Biochemist: The target is glutaredoxin from Actinomycetes: MPMTQPTHRRQVELLTRDGCAICLRVHAQLAELAGELDFDLVSTDVDVAASAGNAQLRAEFGDRLPVILLDGREHSYWEVDEPRLRADLAS

The starting nanobody is: EVQLVESGGGLVQPGGSLTLSCAASGSVFSIDFAAWYRQAPGKKRELVAGIGKSGYTDYMDSVKGRFTISRDNAKNSVYLQMNSLRAEDTAVYYCAADIELDGGTVRFSFYWGQGTLVTVSS

The two are predicted to dock like this:
């Protein structure tokens, strides 16, 4: 059978908390980069997720928000590692 | 399909004021982060102001004290009050927001509006 390639762009997920000024600025930086680097940007508020019965993200990441995930894996926290993100998306 | 639609742009003299509005339409369950960005000719798009779901705000330094971001969650709307406008505020202003389409998923996708032009000129 022929191998099927994924057709979706890479995904960057931002884990956030409301009332977090650094989270707002990191969000803005990633939104700008998403247009330049052609990745999908999604976000998850870890407290909202916990209230909805999904507390795993808060338990794992809640002490160092904001957290940037690339394809589901932690890439950086508190800031975007822009040089490494550019390198990882190019590969 | 969700759309963000900006309005309120136009031509204004230095020292003047404008109110920008952004309405989200379509299947919107909730809006989390919302923001106004701007892009001047030949420059990168930059964050102007952001607002969280609870109303926490942050502003770029050059607009603090002059611009106010606000939201009306019942109307799925975001606003930018711009006072004491200067020539360097001339730009296309974009509304952007994280929108949840279905309640309980807690996944937000980021949407952009089409932009509204603000020109500050004497």
């Amino acid at each position: 059978m022929p191998m099927t390639q994924p057709t979706h762009r890479r995904q960057v997920e931002l884990l956030t908390r409301d009332g977090c000024a650094i989270c707002l600025r990191v969000h803005a930086q990633l939104a700008e980069l998403a247009g330049e680097l052609d990745f999908d940007l999604v976000s998850t508020d870890v407290d909202v997720a916990a209230s909805a019965g999904n507390a795993q993200l808060r338990a794992e990441f809640g002490d160092r928000l904001p957290v940037i995930l690339l394809d589901g894996r932690e890439h950086s926290y508190w800031e975007v590692d822009e040089p490494r993100l550019r390198a990882d998306l190019a590969s | 399909e969700v759309q963000l639609v900006e309005s309120g742009g136009g031509l204004v003299q230095p020292g003047g004021s404008l109110t920008l509005s952004c309405a989200a339409s379509g299947s919107v369950f909730s809006i989390d982060f919302a923001a106004w960005y701007r892009q001047a000719p030949g420059k990168k798009r930059e964050l102007v102001a952001g607002i969280g779901k609870s109303g926490y705000t942050d502003y770029m330094d050059s607009v603090k004290g002059r611009f106010t971001i606000s939201r009306d969650n019942a109307k799925n709307s975001v606003y930018l009050q711009m006072n004491s406008l200067r020539a360097e505020d001339t730009a296309v202003y974009y509304c952007a927001a994280d929108i949840e389409l279905d309640g309980g998923t807690v996944r937000f996708s980021f949407y952009w509006g089409q932009g509204t032009l603000v020109t500050v000129s004497s």

Structural biologist: All the structures and outcomes here come from a predictive model, and real binding may differ.

Biochemist: Numbering sequentially along each chain, the first trial changes the binder's glycine 52 to arginine, in CDR2. What happens?

Structural biologist: Predicted affinity is about the same. Glycine only grazes the target's Asp18, and arginine adds just glancing contact with Thr16 and Leu24. Its positive charge finds no salt bridge, and the starting design remains the incumbent.

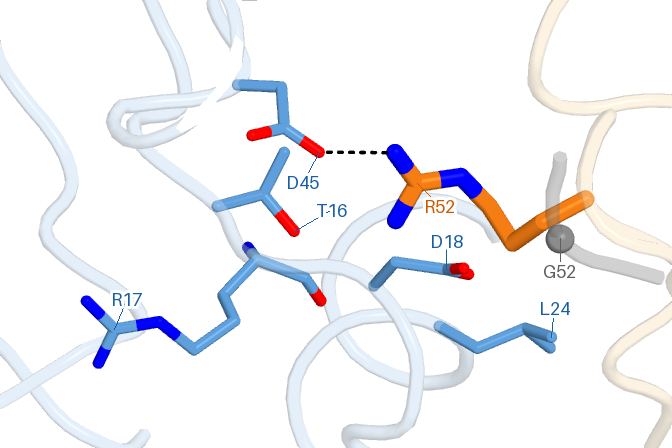
Glycine 52 to arginine, with the old residue gray, the new one orange, and target Thr16, Arg17, Asp18, Leu24 and Asp45 blue. Here and below, any dashes link polar atoms that lie close in one sampled model; the description keeps to bonds found in a majority of the models.

Biochemist: What about serine 54 to glycine, in the same loop?

Structural biologist: It ranks level with the incumbent. Serine's hydrogen bonds to target Asp18 disappear, but so does a close approach between binder Asp32 and target Asp45. Relief of that repulsion may offset the loss.

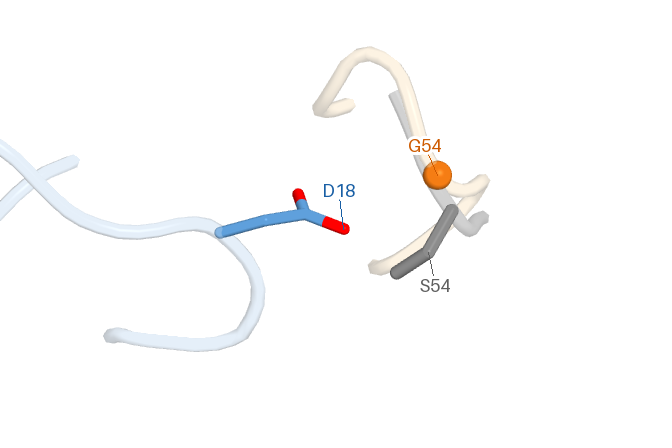
Serine 54 to glycine, beside target Asp18.

Biochemist: Next come phenylalanine 33 to asparagine in CDR1, serine 54 to asparagine, and aspartate 98 to histidine in CDR3.

Structural biologist: That variant is far less likely to bind, by the model. In the incumbent, Phe33 rests against target Leu24 and His27, Ser54 bonds to target Asp18, and Asp98 hydrogen-bonds to target His27 and Ser43. The variant cannot be placed reliably, so its contacts are unknown and no single replacement takes the blame.

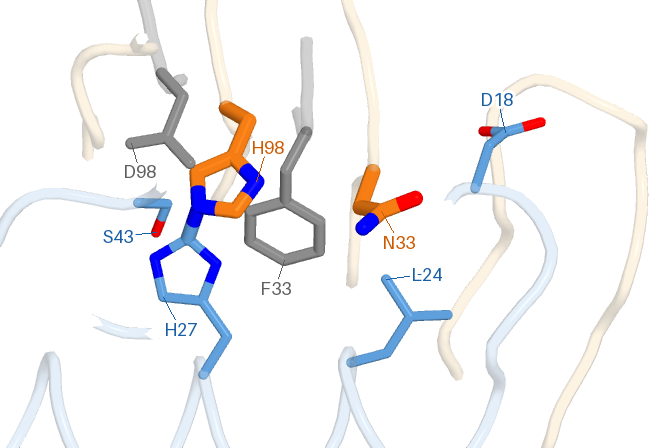
Phenylalanine 33 to asparagine and aspartate 98 to histidine, with target Asp18, Leu24, His27 and Ser43.

Biochemist: And phenylalanine 108 to glutamine, in CDR3?

Structural biologist: The ranking hardly moves. Both residues make a backbone hydrogen bond with the backbone of Ser43, on a target strand, and such a bond needs no aromatic ring.

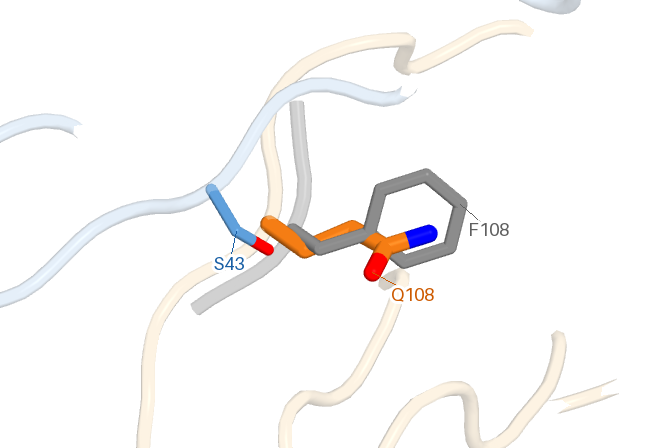
Phenylalanine 108 to glutamine, beside target Ser43.

Biochemist: Suppose we combine glycine 52 to serine, aspartate 58 to glutamine in CDR2, and phenylalanine 108 to tyrosine.

Structural biologist: Predicted binding is essentially unchanged. Ser52 gains a hydrogen bond to target Asp18, while position 58 trades a salt bridge with target Arg25 for contact with Leu24. Tyr108 keeps the backbone bond. The gains and losses may cancel.

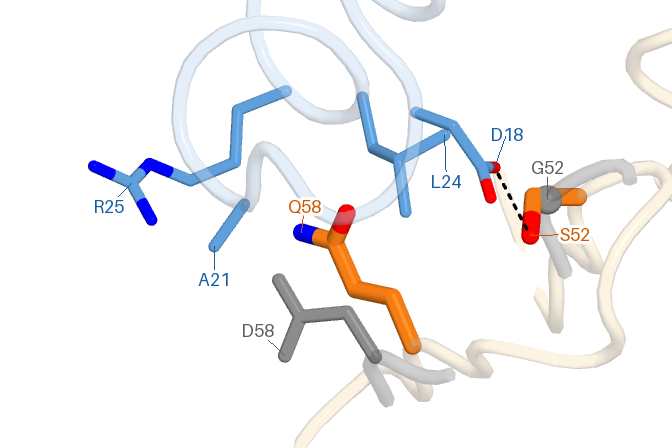
Aspartate 58 to glutamine and glycine 52 to serine, with target Asp18, Ala21, Leu24 and Arg25.

Biochemist: How does aspartate 58 to leucine fare alone?

Structural biologist: It ranks about the same. The salt bridge to target Arg25 gives way to nonpolar contact with neighbouring Leu24, suggesting that this helix accepts either kind of partner.

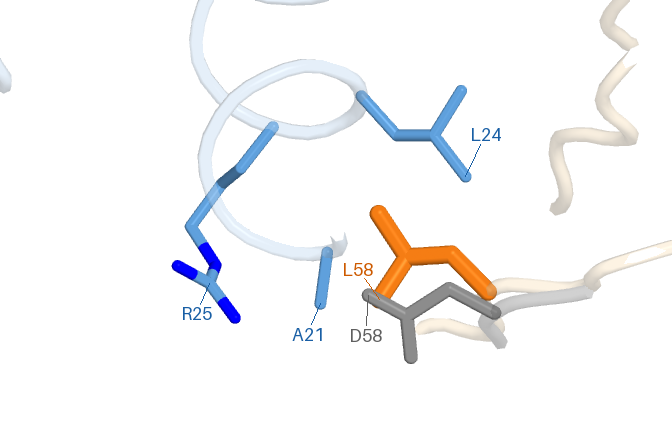
Aspartate 58 to leucine, with target Ala21, Leu24 and Arg25.

Biochemist: Now take serine 54 to glycine and threonine 57 to serine in CDR2, with arginine 107 to threonine in CDR3.

Structural biologist: The model finds it about as likely to bind. Gly54 keeps a backbone bond to target Asp18, and position 57 skims target Leu24 either way. Thr107 has no steady partner, but arginine only brushes target Ser43 in this incumbent, so there seems little to lose.

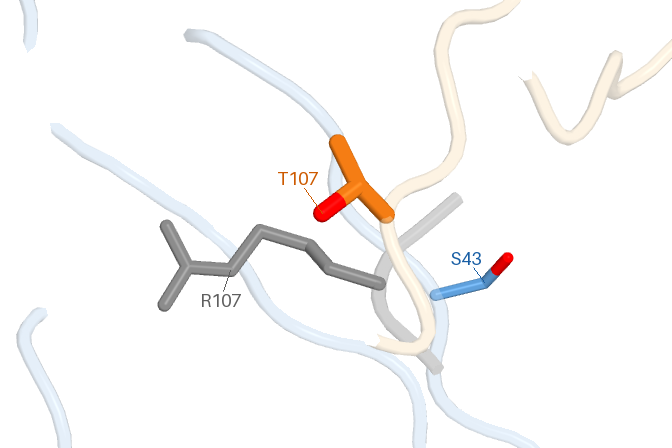
Arginine 107 to threonine, near target Ser43.

Biochemist: What does phenylalanine 108 to serine do?

Structural biologist: It leaves predicted affinity where it is. Even this small residue preserves the backbone bond with target Ser43, further evidence that the main chain does the work here.

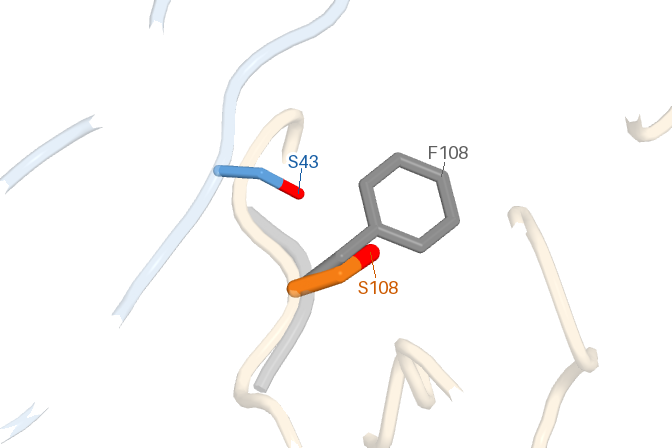
Phenylalanine 108 to serine, beside target Ser43.

Biochemist: Within CDR2, what about tyrosine 56 to glutamine, aspartate 58 to glutamate and tyrosine 59 to aspartate?

Structural biologist: Together they rank alongside the incumbent. Gln56 still meets target Gly19 but loses Leu24, which binder Glu58 now touches in place of the salt bridge. Position 59 gives up only a faint contact with target Arg25.

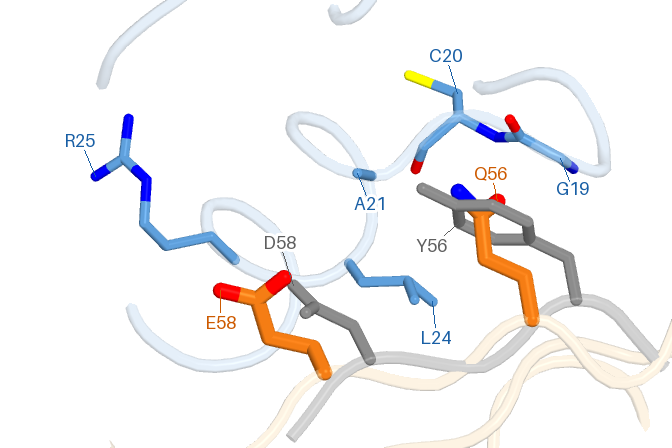
Tyrosine 56 to glutamine and aspartate 58 to glutamate, with target Gly19, Cys20, Ala21, Leu24 and Arg25.

Biochemist: And phenylalanine 110 to aspartate, in CDR3?

Structural biologist: No real change in binding is predicted. The ring's contact with target His27 and Ala31 is exchanged for a hydrogen bond to that histidine, which may compensate. The starting design is still the incumbent.

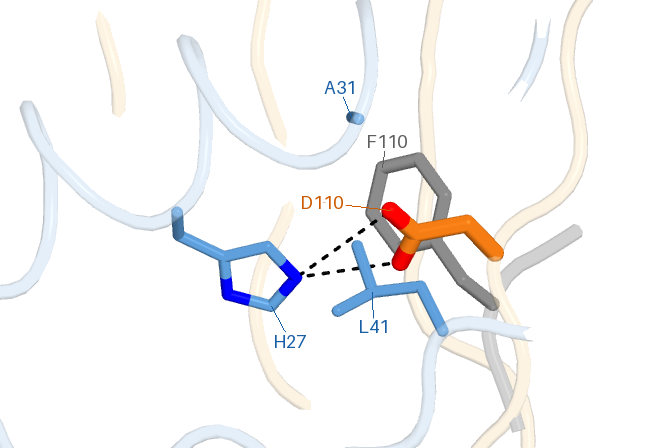
Phenylalanine 110 to aspartate, with target His27, Ala31 and Leu41.

Biochemist: The next trial joins aspartate 32 to histidine in CDR1, aspartate 58 to tyrosine, and phenylalanine 110 to leucine.

Structural biologist: Predicted affinity is far higher, and this becomes the incumbent. His32 removes a negative charge from beside target Asp45. Tyr58 lies against target Leu24 and Arg25 instead of forming a salt bridge, and Leu110 keeps target Ala31 while releasing His27. Less repulsion and broader packing on the helix are plausible reasons, but none of these replacements is tested alone.

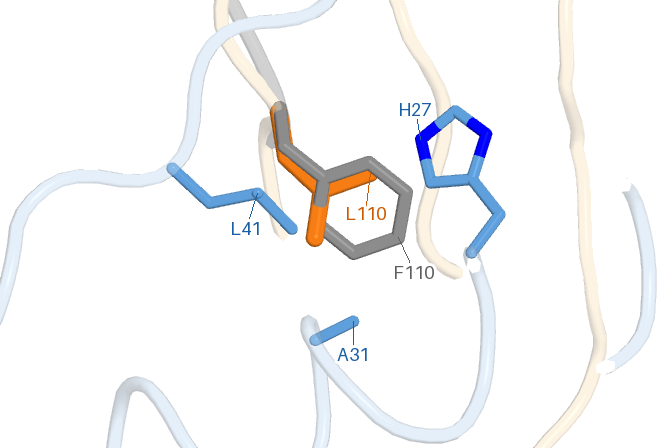
Phenylalanine 110 to leucine, with target His27, Ala31 and Leu41.

Biochemist: On that background, what about lysine 53 to serine, in CDR2?

Structural biologist: It ranks about the same and is not kept. A backbone hydrogen bond to target Asp18 fades to a light touch, while contacts elsewhere are both gained and lost.

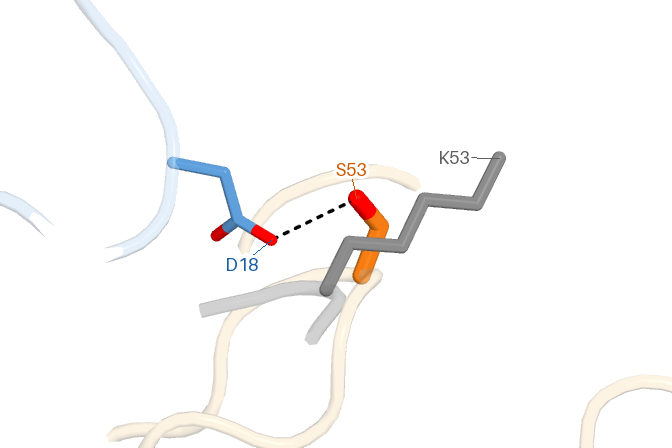
Lysine 53 to serine, beside target Asp18.

Biochemist: Then serine 54 to histidine, with valine 106 to leucine and arginine 107 to histidine in CDR3?

Structural biologist: These are predicted to impair binding severely. In the incumbent, Ser54 bonds to target Asp18, Val106 nestles against target Val48 and Ala49, and Arg107 now has a hydrogen bond to target Gln11 and a salt bridge with Glu13. A mostly neutral histidine would replace that charge poorly, but with no trustworthy placement for the variant, the cause is uncertain.

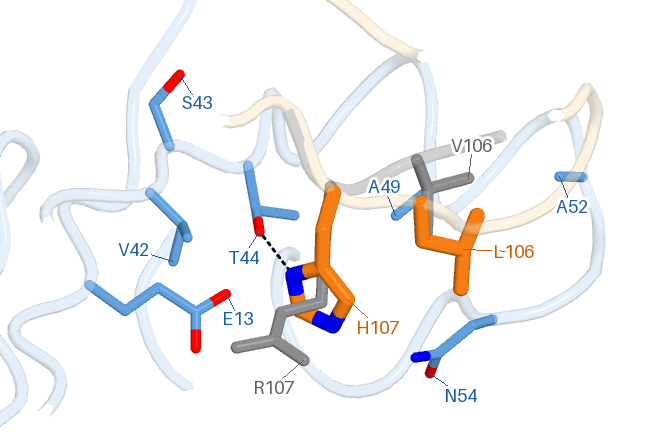
Valine 106 to leucine and arginine 107 to histidine, with target Glu13, Val42, Ser43, Thr44, Ala49, Ala52 and Asn54.

Biochemist: How about glycine 52 to serine, serine 54 to arginine and phenylalanine 108 to histidine?

Structural biologist: That combination ranks far lower, and the contacts do not explain why. Ser52 gains a hydrogen bond to target Asp18, Arg54 swaps serine's hydrogen bonds for a salt bridge with it, and His108 retains the backbone bond. Elsewhere, binder Tyr56 merely loses target Cys20.

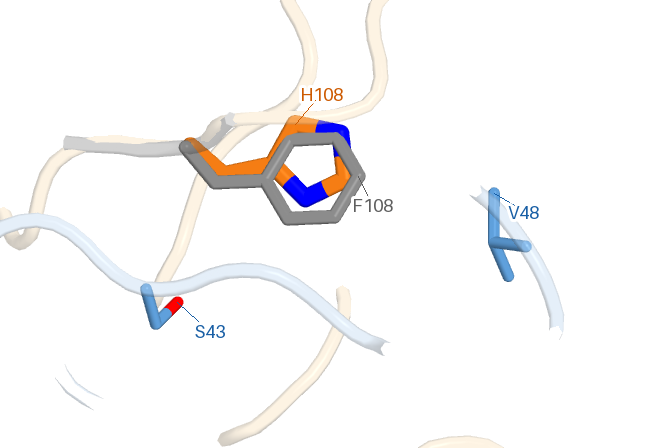
Phenylalanine 108 to histidine, with target Ser43 and Val48.

Biochemist: What happens with serine 109 to tyrosine, in CDR3?

Structural biologist: It is predicted to stabilize the complex and is carried forward. Serine scarcely reaches target Leu41 and Val42, whereas the ring settles against Val42, probably covering nonpolar surface on that strand. Binder His32 also gains a hydrogen bond to target Asp45, although some contacts with target Ala28 and Cys20 lapse.

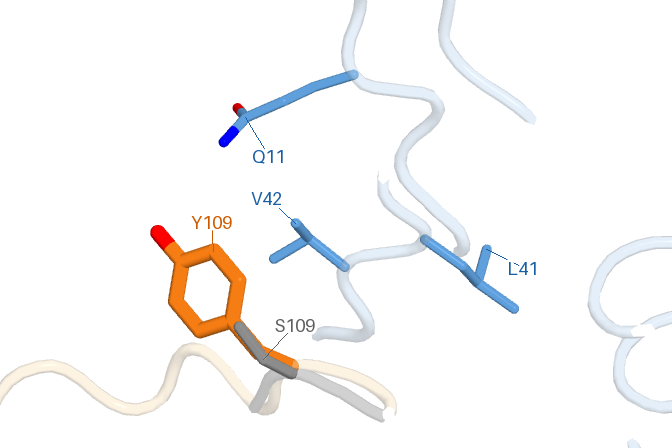
Serine 109 to tyrosine, with target Gln11, Leu41 and Val42.

Biochemist: Next are tyrosine 56 to serine, valine 106 to tryptophan and tyrosine 109 to leucine.

Structural biologist: Predicted affinity is lower. Trp106 keeps valine's partners, reaches target Ala52 and Asn54, and adds a backbone bond with Asp45. However, Ser56 largely withdraws from target Gly19 and Leu24, and Leu109 from target Val42. Losing both tyrosine rings may outweigh whatever tryptophan offers.

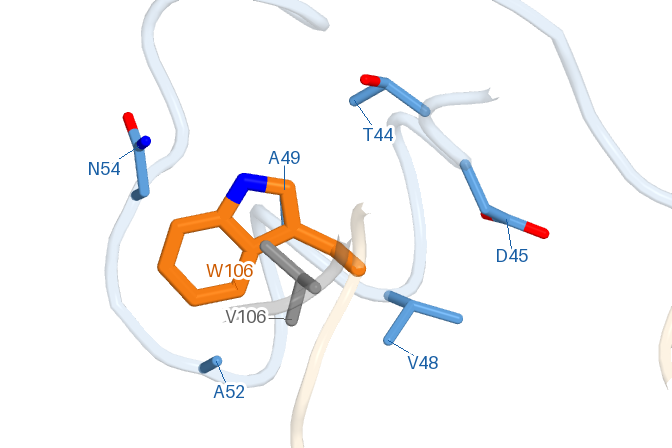
Valine 106 to tryptophan, with target Thr44, Asp45, Val48, Ala49, Ala52 and Asn54.

Biochemist: And arginine 107 to tyrosine by itself?

Structural biologist: By the model, it is less likely to bind. Tyrosine still leans on target Val42 but loses the hydrogen bond to Gln11 and the salt bridge with Glu13. That suggests arginine's charged tip matters in this incumbent.

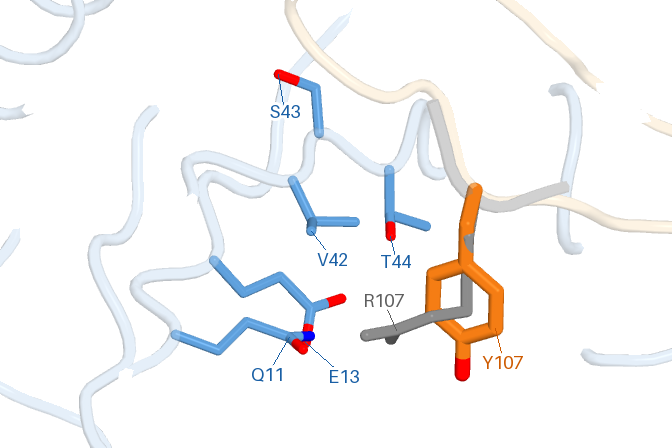
Arginine 107 to tyrosine, with target Gln11, Glu13, Val42, Ser43 and Thr44.

Biochemist: What does lysine 53 to serine do with Tyr109 present?

Structural biologist: Here it is predicted to improve binding, giving a new incumbent. Either residue only brushes target Asp18, so local contacts offer no explanation. Among shifts elsewhere, binder Val106 gains a backbone hydrogen bond to target Thr44, and framework Leu47 moves from target Ala28 to Leu24. The same replacement is neutral without Tyr109, so its effect appears to depend on context.

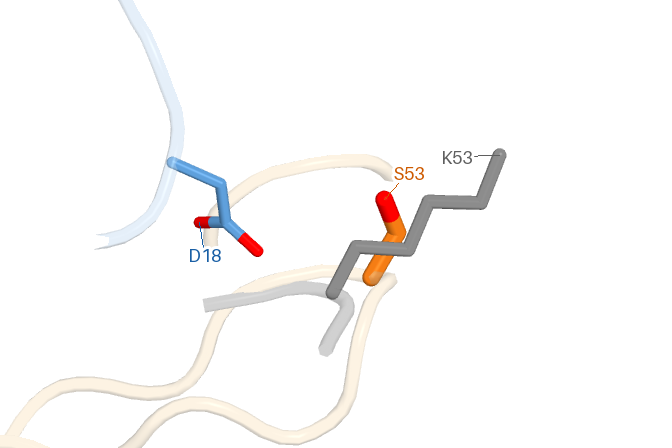
Lysine 53 to serine, near target Asp18.

Biochemist: What about histidine 32 to asparagine, tyrosine 56 to serine and arginine 107 to lysine?

Structural biologist: They are predicted to destabilize the complex, so the incumbent stays. Asn32 loses the hydrogen bond to target Asp45, and Ser56 exchanges contact with target Gly19 for a hydrogen bond to Asp18. Lys107 holds target Glu13 and Val42 but loses Gln11. Any of these could contribute.

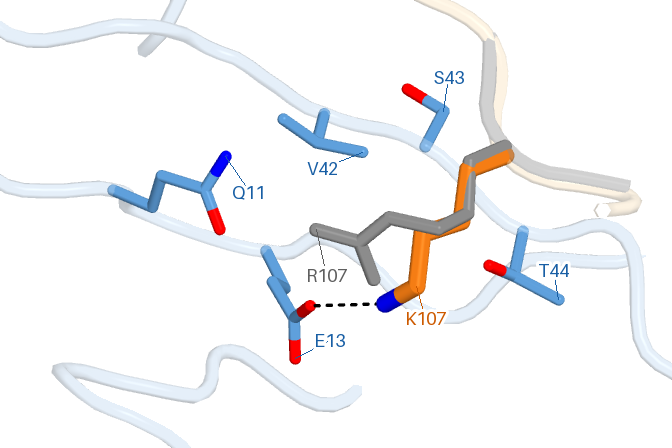
Arginine 107 to lysine, with target Gln11, Glu13, Val42, Ser43 and Thr44.

Biochemist: Which design ranks highest overall?

Structural biologist: The one carrying His32, Ser53, Tyr58, Tyr109 and Leu110, which ranks far above the start and has a confidently predicted interface: EVQLVESGGGLVQPGGSLTLSCAASGSVFSIHFAAWYRQAPGKKRELVAGIGSSGYTYYMDSVKGRFTISRDNAKNSVYLQMNSLRAEDTAVYYCAADIELDGGTVRFYLYWGQGTLVTVSS

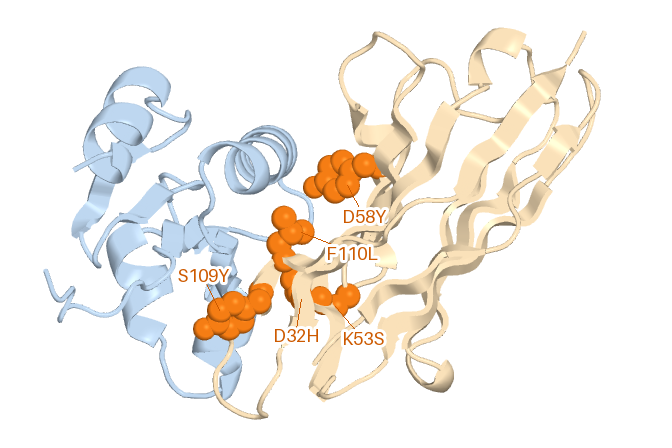
The final complex, with the target pale blue, the binder pale orange, and side chains that differ from the start as orange spheres.

Biochemist: So what does this target want from a binder?

Structural biologist: The predictions favor a CDR3 running along the target's strand, with backbone bonds from binder positions 106, 108 and 110 to target Thr44, Ser43 and Leu41. Position 108 tolerates several side chains. Tyrosine is favored at 109 to cover target Val42, and arginine at 107 to reach target Gln11 and Glu13.

Against the helices, they favor mostly aromatic or nonpolar residues: Phe33, Leu47 and Tyr58 around target Leu24, Leu110 and Trp112 at target Ala31, and Val106 at target Val48 and Ala49. Binder Tyr56 covers target Gly19, while polar links join binder His32, Arg45, Ser54 and Asp98 to target Asp45, Glu32, Asp18 and His27, respectively.

They argue against removing Arg107 once it is engaged and, less directly, against an acid at binder position 32 or serine at 56. Keeping position 54 small also looks prudent: glycine is tolerated, while every variant with a larger residue there ranks far lower, though always alongside other replacements.